Client: The target is the cytotoxic translational repressor of a toxin-antitoxin stability system from the DPANN group, possibly one domain of it.

Target sequence: MRIFFTKTSEKQISKLNLRFQDKILKTLEKFEIGEKVDLKKLKGKSDEYRIRVGGYRVILSIKDKDFLVTDVGKRENIYLIFL

Starting nanobody, numbered sequentially along the chain: QVQLVESGGGLVQAGGSLRLSCAVSGRTDNIEAMGWFRQAPGKEREFVAGIRLSVDSTYVADSAKGRFTISRDNAKNSVYLQMDSLKPEDTALYYCAAAESLLRGTLLSEEAYDYWGQGTQVTVSS

Consultant: All structures and binding changes here are computed from modelled interfaces, not measured.

Client: Is the variant with V55Y and S57D a stronger binder than the starting design?

Consultant: No, it is predicted to be far weaker. In the binder's CDR2, V55 rests against target L18 and D22, while S57 hydrogen-bonds to D22 and K26. The variant has no reliable pose. Tyrosine may be too bulky, or aspartate may repel D22, but the two effects cannot be separated.

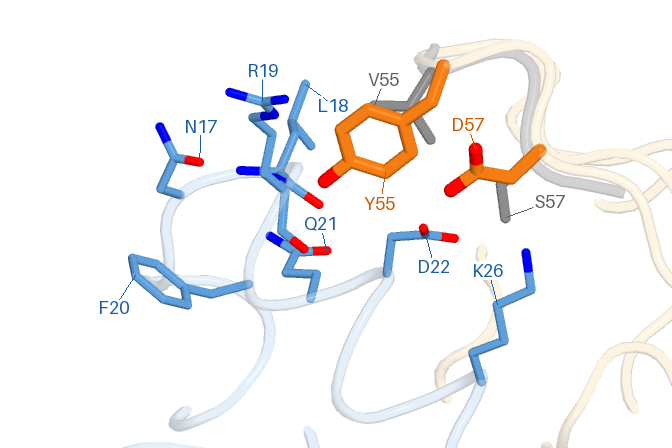
V55Y and S57D overlaid on the earlier pose near target L18, D22 and K26, with old side chains gray, new ones orange and target residues blue. In every panel, a dashed line is a polar contact in that particular model; the text counts only contacts that most of the models share.

Client: Suppose L103D were introduced into the binder. What would happen to its binding?

Consultant: It would probably weaken sharply. L103, in CDR3, lies against target E10 and I13, and with aspartate the model finds no convincing complex. A likely reason is that a greasy contact gives way to a negative charge beside E10.

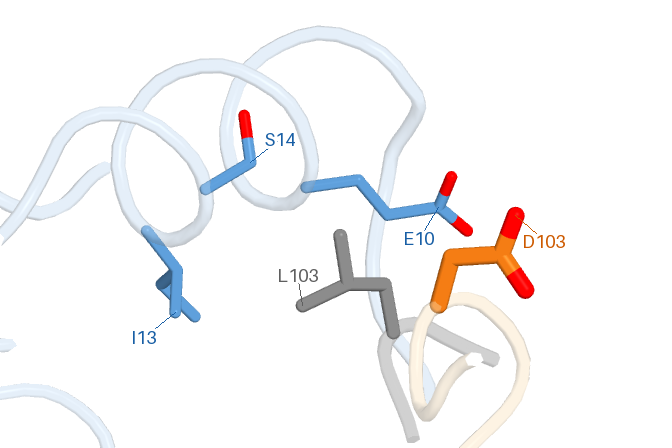
L103D overlaid on the earlier pose, with target E10, I13 and S14.

Client: Rate Y59E as positive, negative, or null for affinity.

Consultant: Strongly negative, by prediction. The binder's Y59, in CDR2, leans on target E29, and the glutamate variant has no dependable placement. Swapping the ring for an acid probably sets like charges against each other.

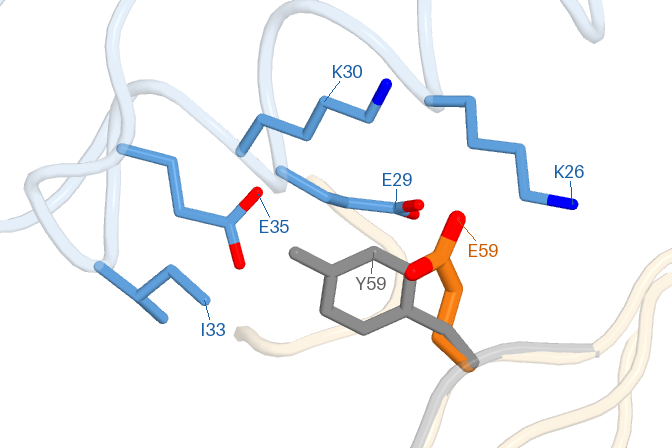
Y59E overlaid on the earlier pose, near target E29, K30 and E35.

Client: Statement: N30S would impair recognition of the target. True?

Consultant: Not true; recognition is predicted to improve. Neither asparagine nor serine at this CDR1 position keeps a steady hold on the target, so the contacts do not explain the gain. N30S is carried forward in the best design so far.

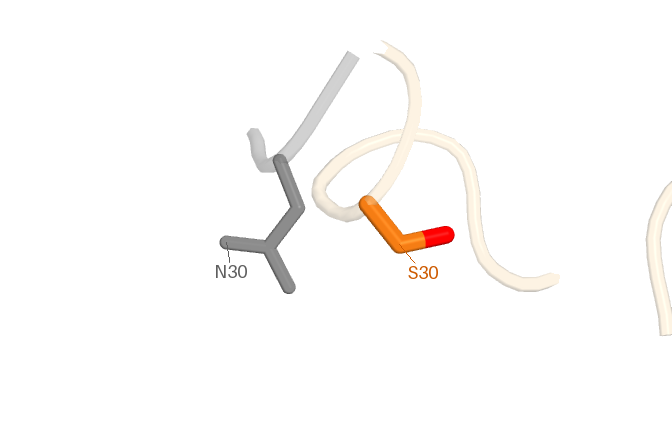
N30S, with no target residue close enough to be drawn.

Client: Is the L107F variant a stronger binder than the best design so far?

Consultant: No, far weaker in the model. L107, in CDR3, nestles against target E29 and hydrogen-bonds to it through the binder's backbone. With phenylalanine, the pose becomes uncertain. The larger, rigid ring may keep the loop from sitting where that bond can form.

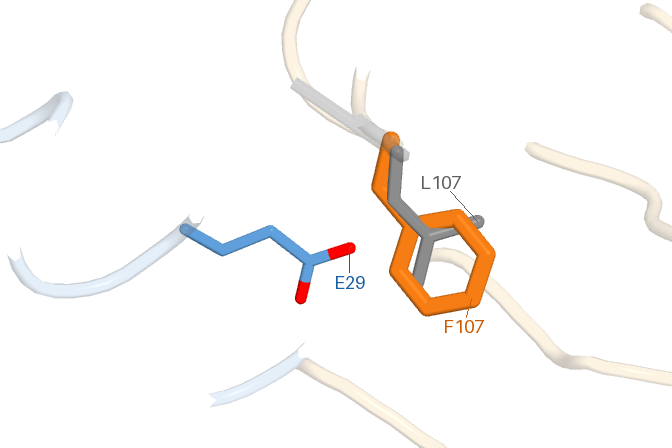
L107F beside target E29.

Client: Suppose L103Y and L108M were introduced together. What would happen?

Consultant: Binding would probably fall steeply. In the best design so far, binder L103 meets target E10, I13 and S14, and L108, also in CDR3, covers E29 and E32. No trustworthy pose emerges after the swap. The leucines may suit these helical surfaces in shape, though either mutation could be responsible.

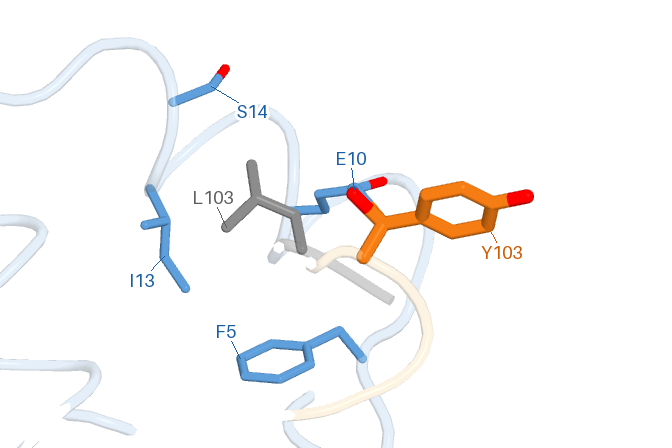
L103Y with target F5, E10, I13 and S14.

Client: Rate V55I with L107F as positive, negative, or null for affinity.

Consultant: Very negative, most likely. Binder V55 normally touches target L18 and D22, and L107 engages E29, but this variant cannot be placed with confidence. L107F does comparable damage alone, so we learn little about isoleucine at 55.

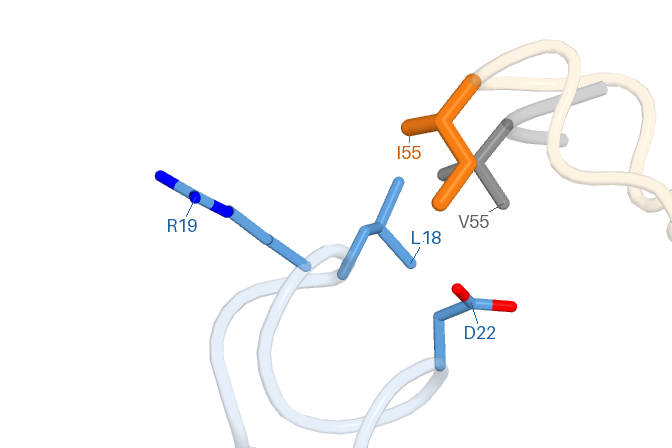
V55I with target L18, R19 and D22.

Client: Statement: R52D with L102Y would impair recognition. True?

Consultant: True, the prediction is severe impairment. The binder's R52, in CDR2, forms salt bridges with target D22 and E29 and lies along L25, which L102 in CDR3 only grazes. The variant has no settled pose. Reversing the charge between two acids is the natural suspect, although the tyrosine may contribute.

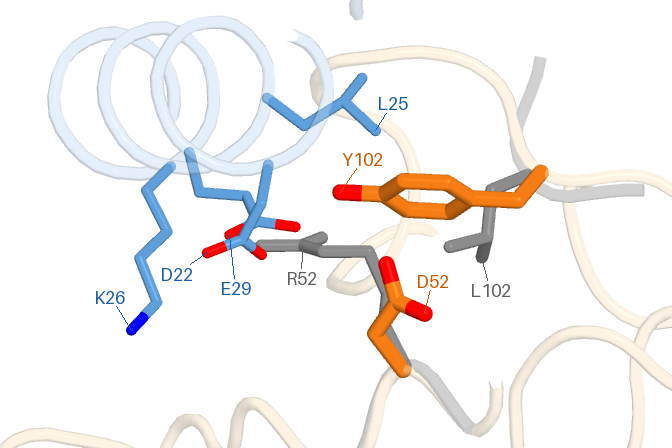
R52D and L102Y overlaid on the earlier pose, with target D22, L25, K26 and E29.

Client: Is the S57K variant a stronger binder than the best design so far?

Consultant: No, it is expected to be much weaker. The binder's small serine hydrogen-bonds to both target D22 and K26, whereas lysine yields no credible pose. It could in principle pair with D22, but it is probably too long for the spot and brings positive charge near K26.

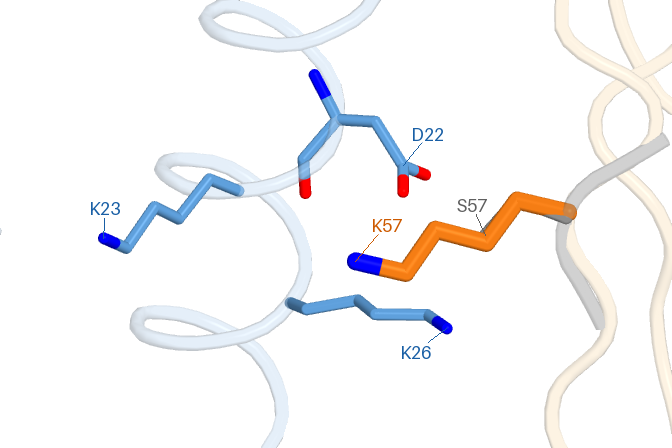
S57K overlaid on the earlier pose, with target D22, K23 and K26.

Client: Suppose R104Q were introduced. What would happen to binding?

Consultant: It would probably weaken greatly. R104, in CDR3, only brushes target F5, yet glutamine leaves the model unsure of the complex. So faint a contact does not explain the loss. Perhaps the positive charge matters near target E10.

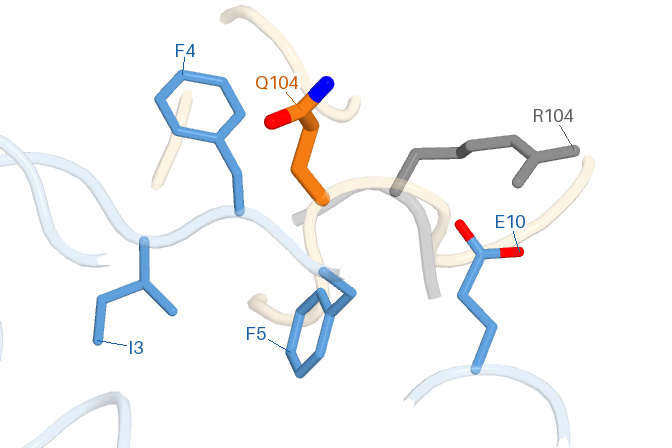
R104Q overlaid on the earlier pose, with target I3, F4, F5 and E10.

Client: Rate Y59R as positive, negative, or null for affinity.

Consultant: Null, most likely. The binder gives up tyrosine's contact with target E29, and the arginine forms a salt bridge with E35. The two may roughly cancel. Together with Y59E, this suggests the position tolerates positive charge much better than negative. Tyrosine stays.

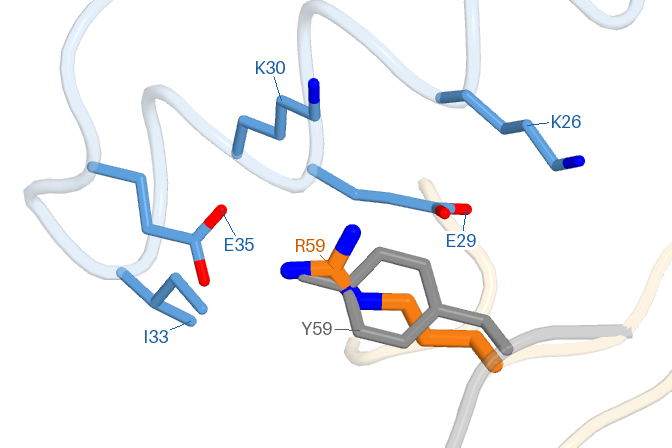
Y59R with target E29, K30, I33 and E35.

Client: Statement: V55D with T106Q would impair recognition. True?

Consultant: True, and heavily so in the prediction. Binder V55 sits against target L18 and D22, while T106, in CDR3, touches E29 and hydrogen-bonds to E32. The variant finds no clear binding position. Aspartate may repel D22, and glutamine may outgrow threonine's space, but neither is tested alone.

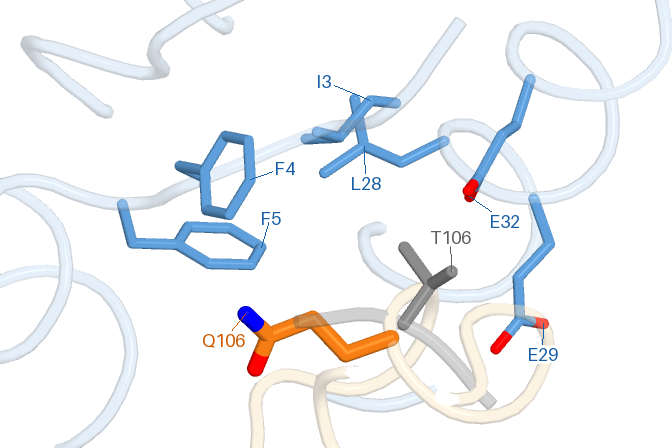
T106Q overlaid on the earlier pose, near target F5, L28, E29 and E32.

Client: Is the variant with R52D and Y59N a stronger binder than the best design so far?

Consultant: No, far weaker by prediction. The mutations remove the binder arginine that bridges target D22 and E29 and the ring that rests on E29, and no reliable pose remains. Both R52D variants fare badly, which points toward the charge reversal without isolating it.

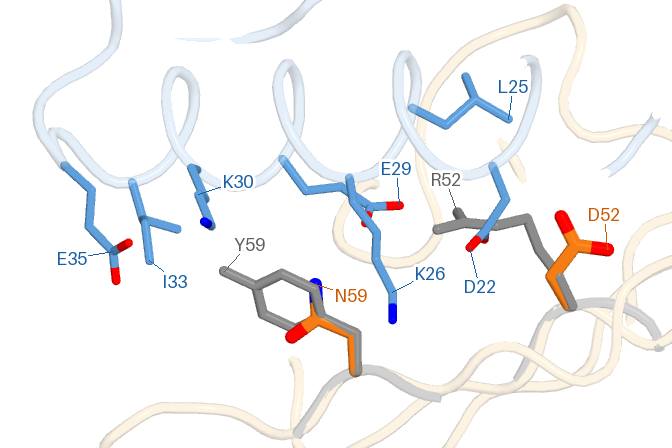
R52D and Y59N overlaid on the earlier pose, near target D22, L25, E29 and I33.

Client: Suppose S109T were introduced. What would happen to binding?

Consultant: Probably little change at all. The binder's S109, in CDR3, hydrogen-bonds to target E32, while threonine bonds instead to the backbone of I3, in a strand. It looks like an even trade, and the mutation is not kept.

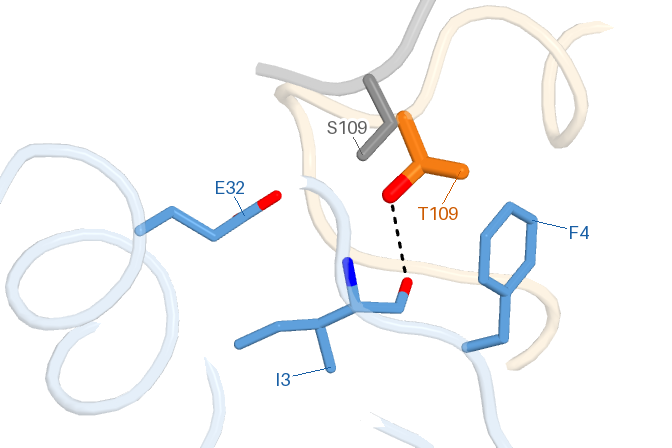
S109T with target I3, F4 and E32.

Client: Rate T58L as positive, negative, or null for affinity.

Consultant: Null is the prediction. This CDR2 residue hydrogen-bonds to target K26 through its own backbone, and leucine preserves that bond. The side chain presumably matters little, and threonine stays.

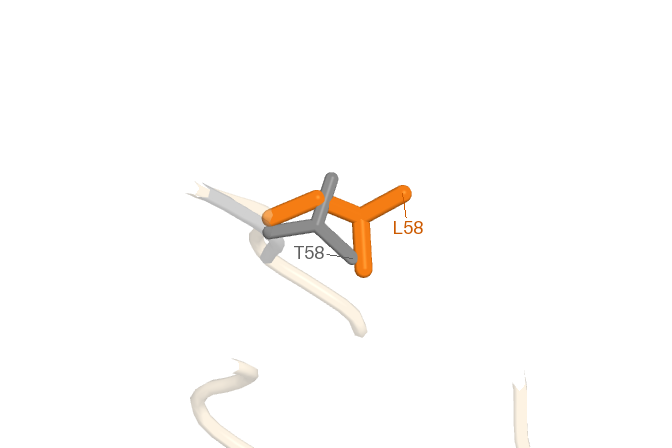
T58L, with no target residue close enough to be drawn.

Client: Statement: S54L would impair recognition. True?

Consultant: Not true; predicted recognition stays steady. Serine at this CDR2 position just skims target L18, and leucine makes fuller contact with it. That hydrophobic pairing apparently adds too little to matter, so serine remains.

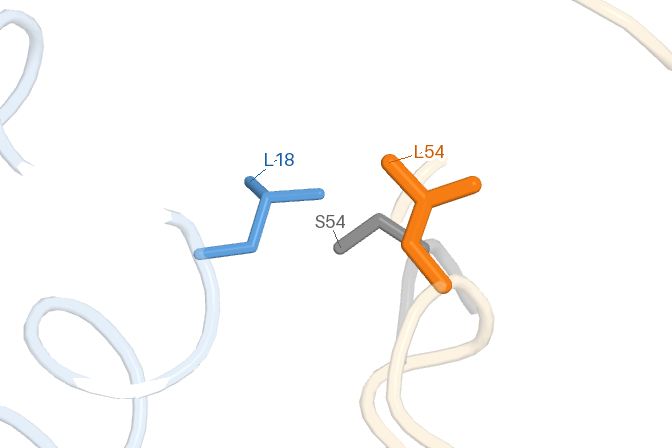
S54L beside target L18.

Client: Is the S109N variant a stronger binder than the best design so far?

Consultant: Yes, it is predicted to be stronger. Asparagine exchanges serine's hydrogen bond with target E32 for one with the I3 backbone, and also lies against R2 and F4. Elsewhere, binder T106 gains packing with L28 and E32, and E111 with F4. Threonine reaches I3 too, without benefit, so the extra packing probably makes the difference. S109N joins N30S in the best design so far.

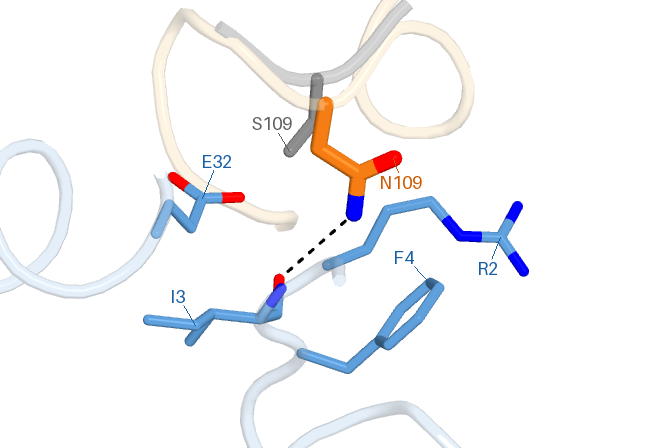
S109N with target R2, I3, F4 and E32.

Client: Suppose Y59W and L102P were introduced together. What would happen?

Consultant: Binding would likely improve greatly. Where the binder's tyrosine meets target E29, tryptophan spreads across E29, K30 and I33. L102 lightly touches Q21 and L25, while proline lightly touches E10 and S14 instead. Binder S54 settles against L18, L103 loses its packing with E10 and I13, and an unfavorable approach between framework D62 and target E35 disappears. The broader ring may cover the helix better, and proline may reshape CDR3, but neither can take the credit alone. Both are kept.

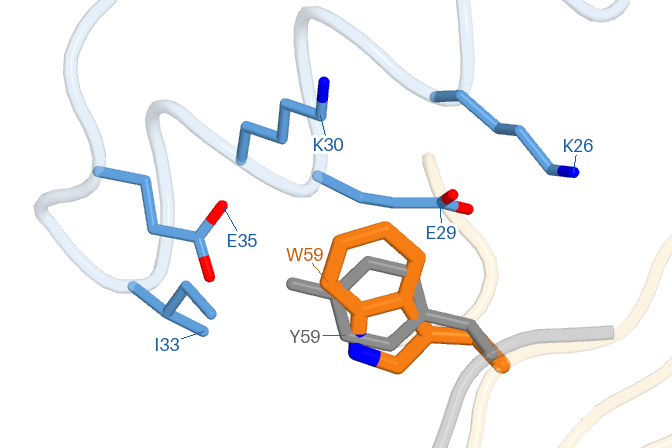
Y59W with target K26, E29, K30, I33 and E35.

Client: Which design is best overall?

Consultant: The one carrying N30S, Y59W, L102P and S109N. It is predicted to bind far better than the start, with a confidently modelled interface.

Final sequence: QVQLVESGGGLVQAGGSLRLSCAVSGRTDSIEAMGWFRQAPGKEREFVAGIRLSVDSTWVADSAKGRFTISRDNAKNSVYLQMDSLKPEDTALYYCAAAESPLRGTLLNEEAYDYWGQGTQVTVSS

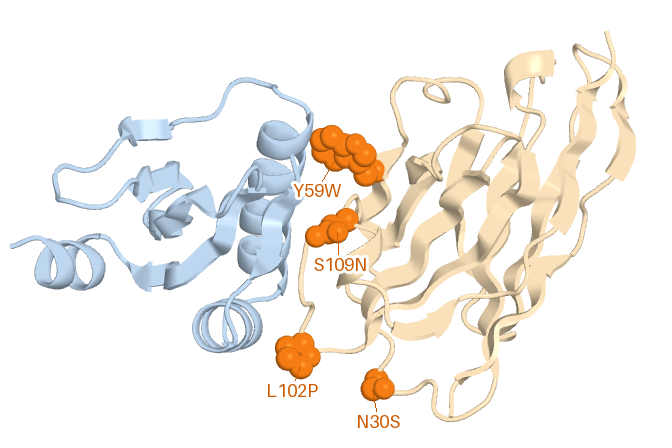
The whole final complex, with the target pale blue, the binder pale orange and side chains that differ from the start as orange spheres.

Client: What does this target want from a binder?

Consultant: The predictions favor a binder that covers the helical face from target L18 to I33 and reaches the strand at R2 to F4. In CDR2, that means arginine at 52 to pair with target D22 and E29, a small hydrogen-bonding serine at 57, and a broad aromatic at 59, where the best design has tryptophan. Valine at 55 supplies compact contact with target L18.

In CDR3, the favored design has threonine at 106 and leucines at 107 and 108 around target E29 and E32, asparagine at 109 against the strand, and glutamate at 111 pairing with target R2. It also keeps arginine at 104, now against target E10. Proline at 102 is supported only alongside tryptophan at 59, and serine at 30 helps for reasons the contacts leave open. Binder positions 54 and 58 accept leucine without predicted gain.

The predictions argue against acids facing the target's acids, clearly at binder positions 59 and 103 and probably at 52. They also disfavor lysine at 57, glutamine at 104 and phenylalanine at 107.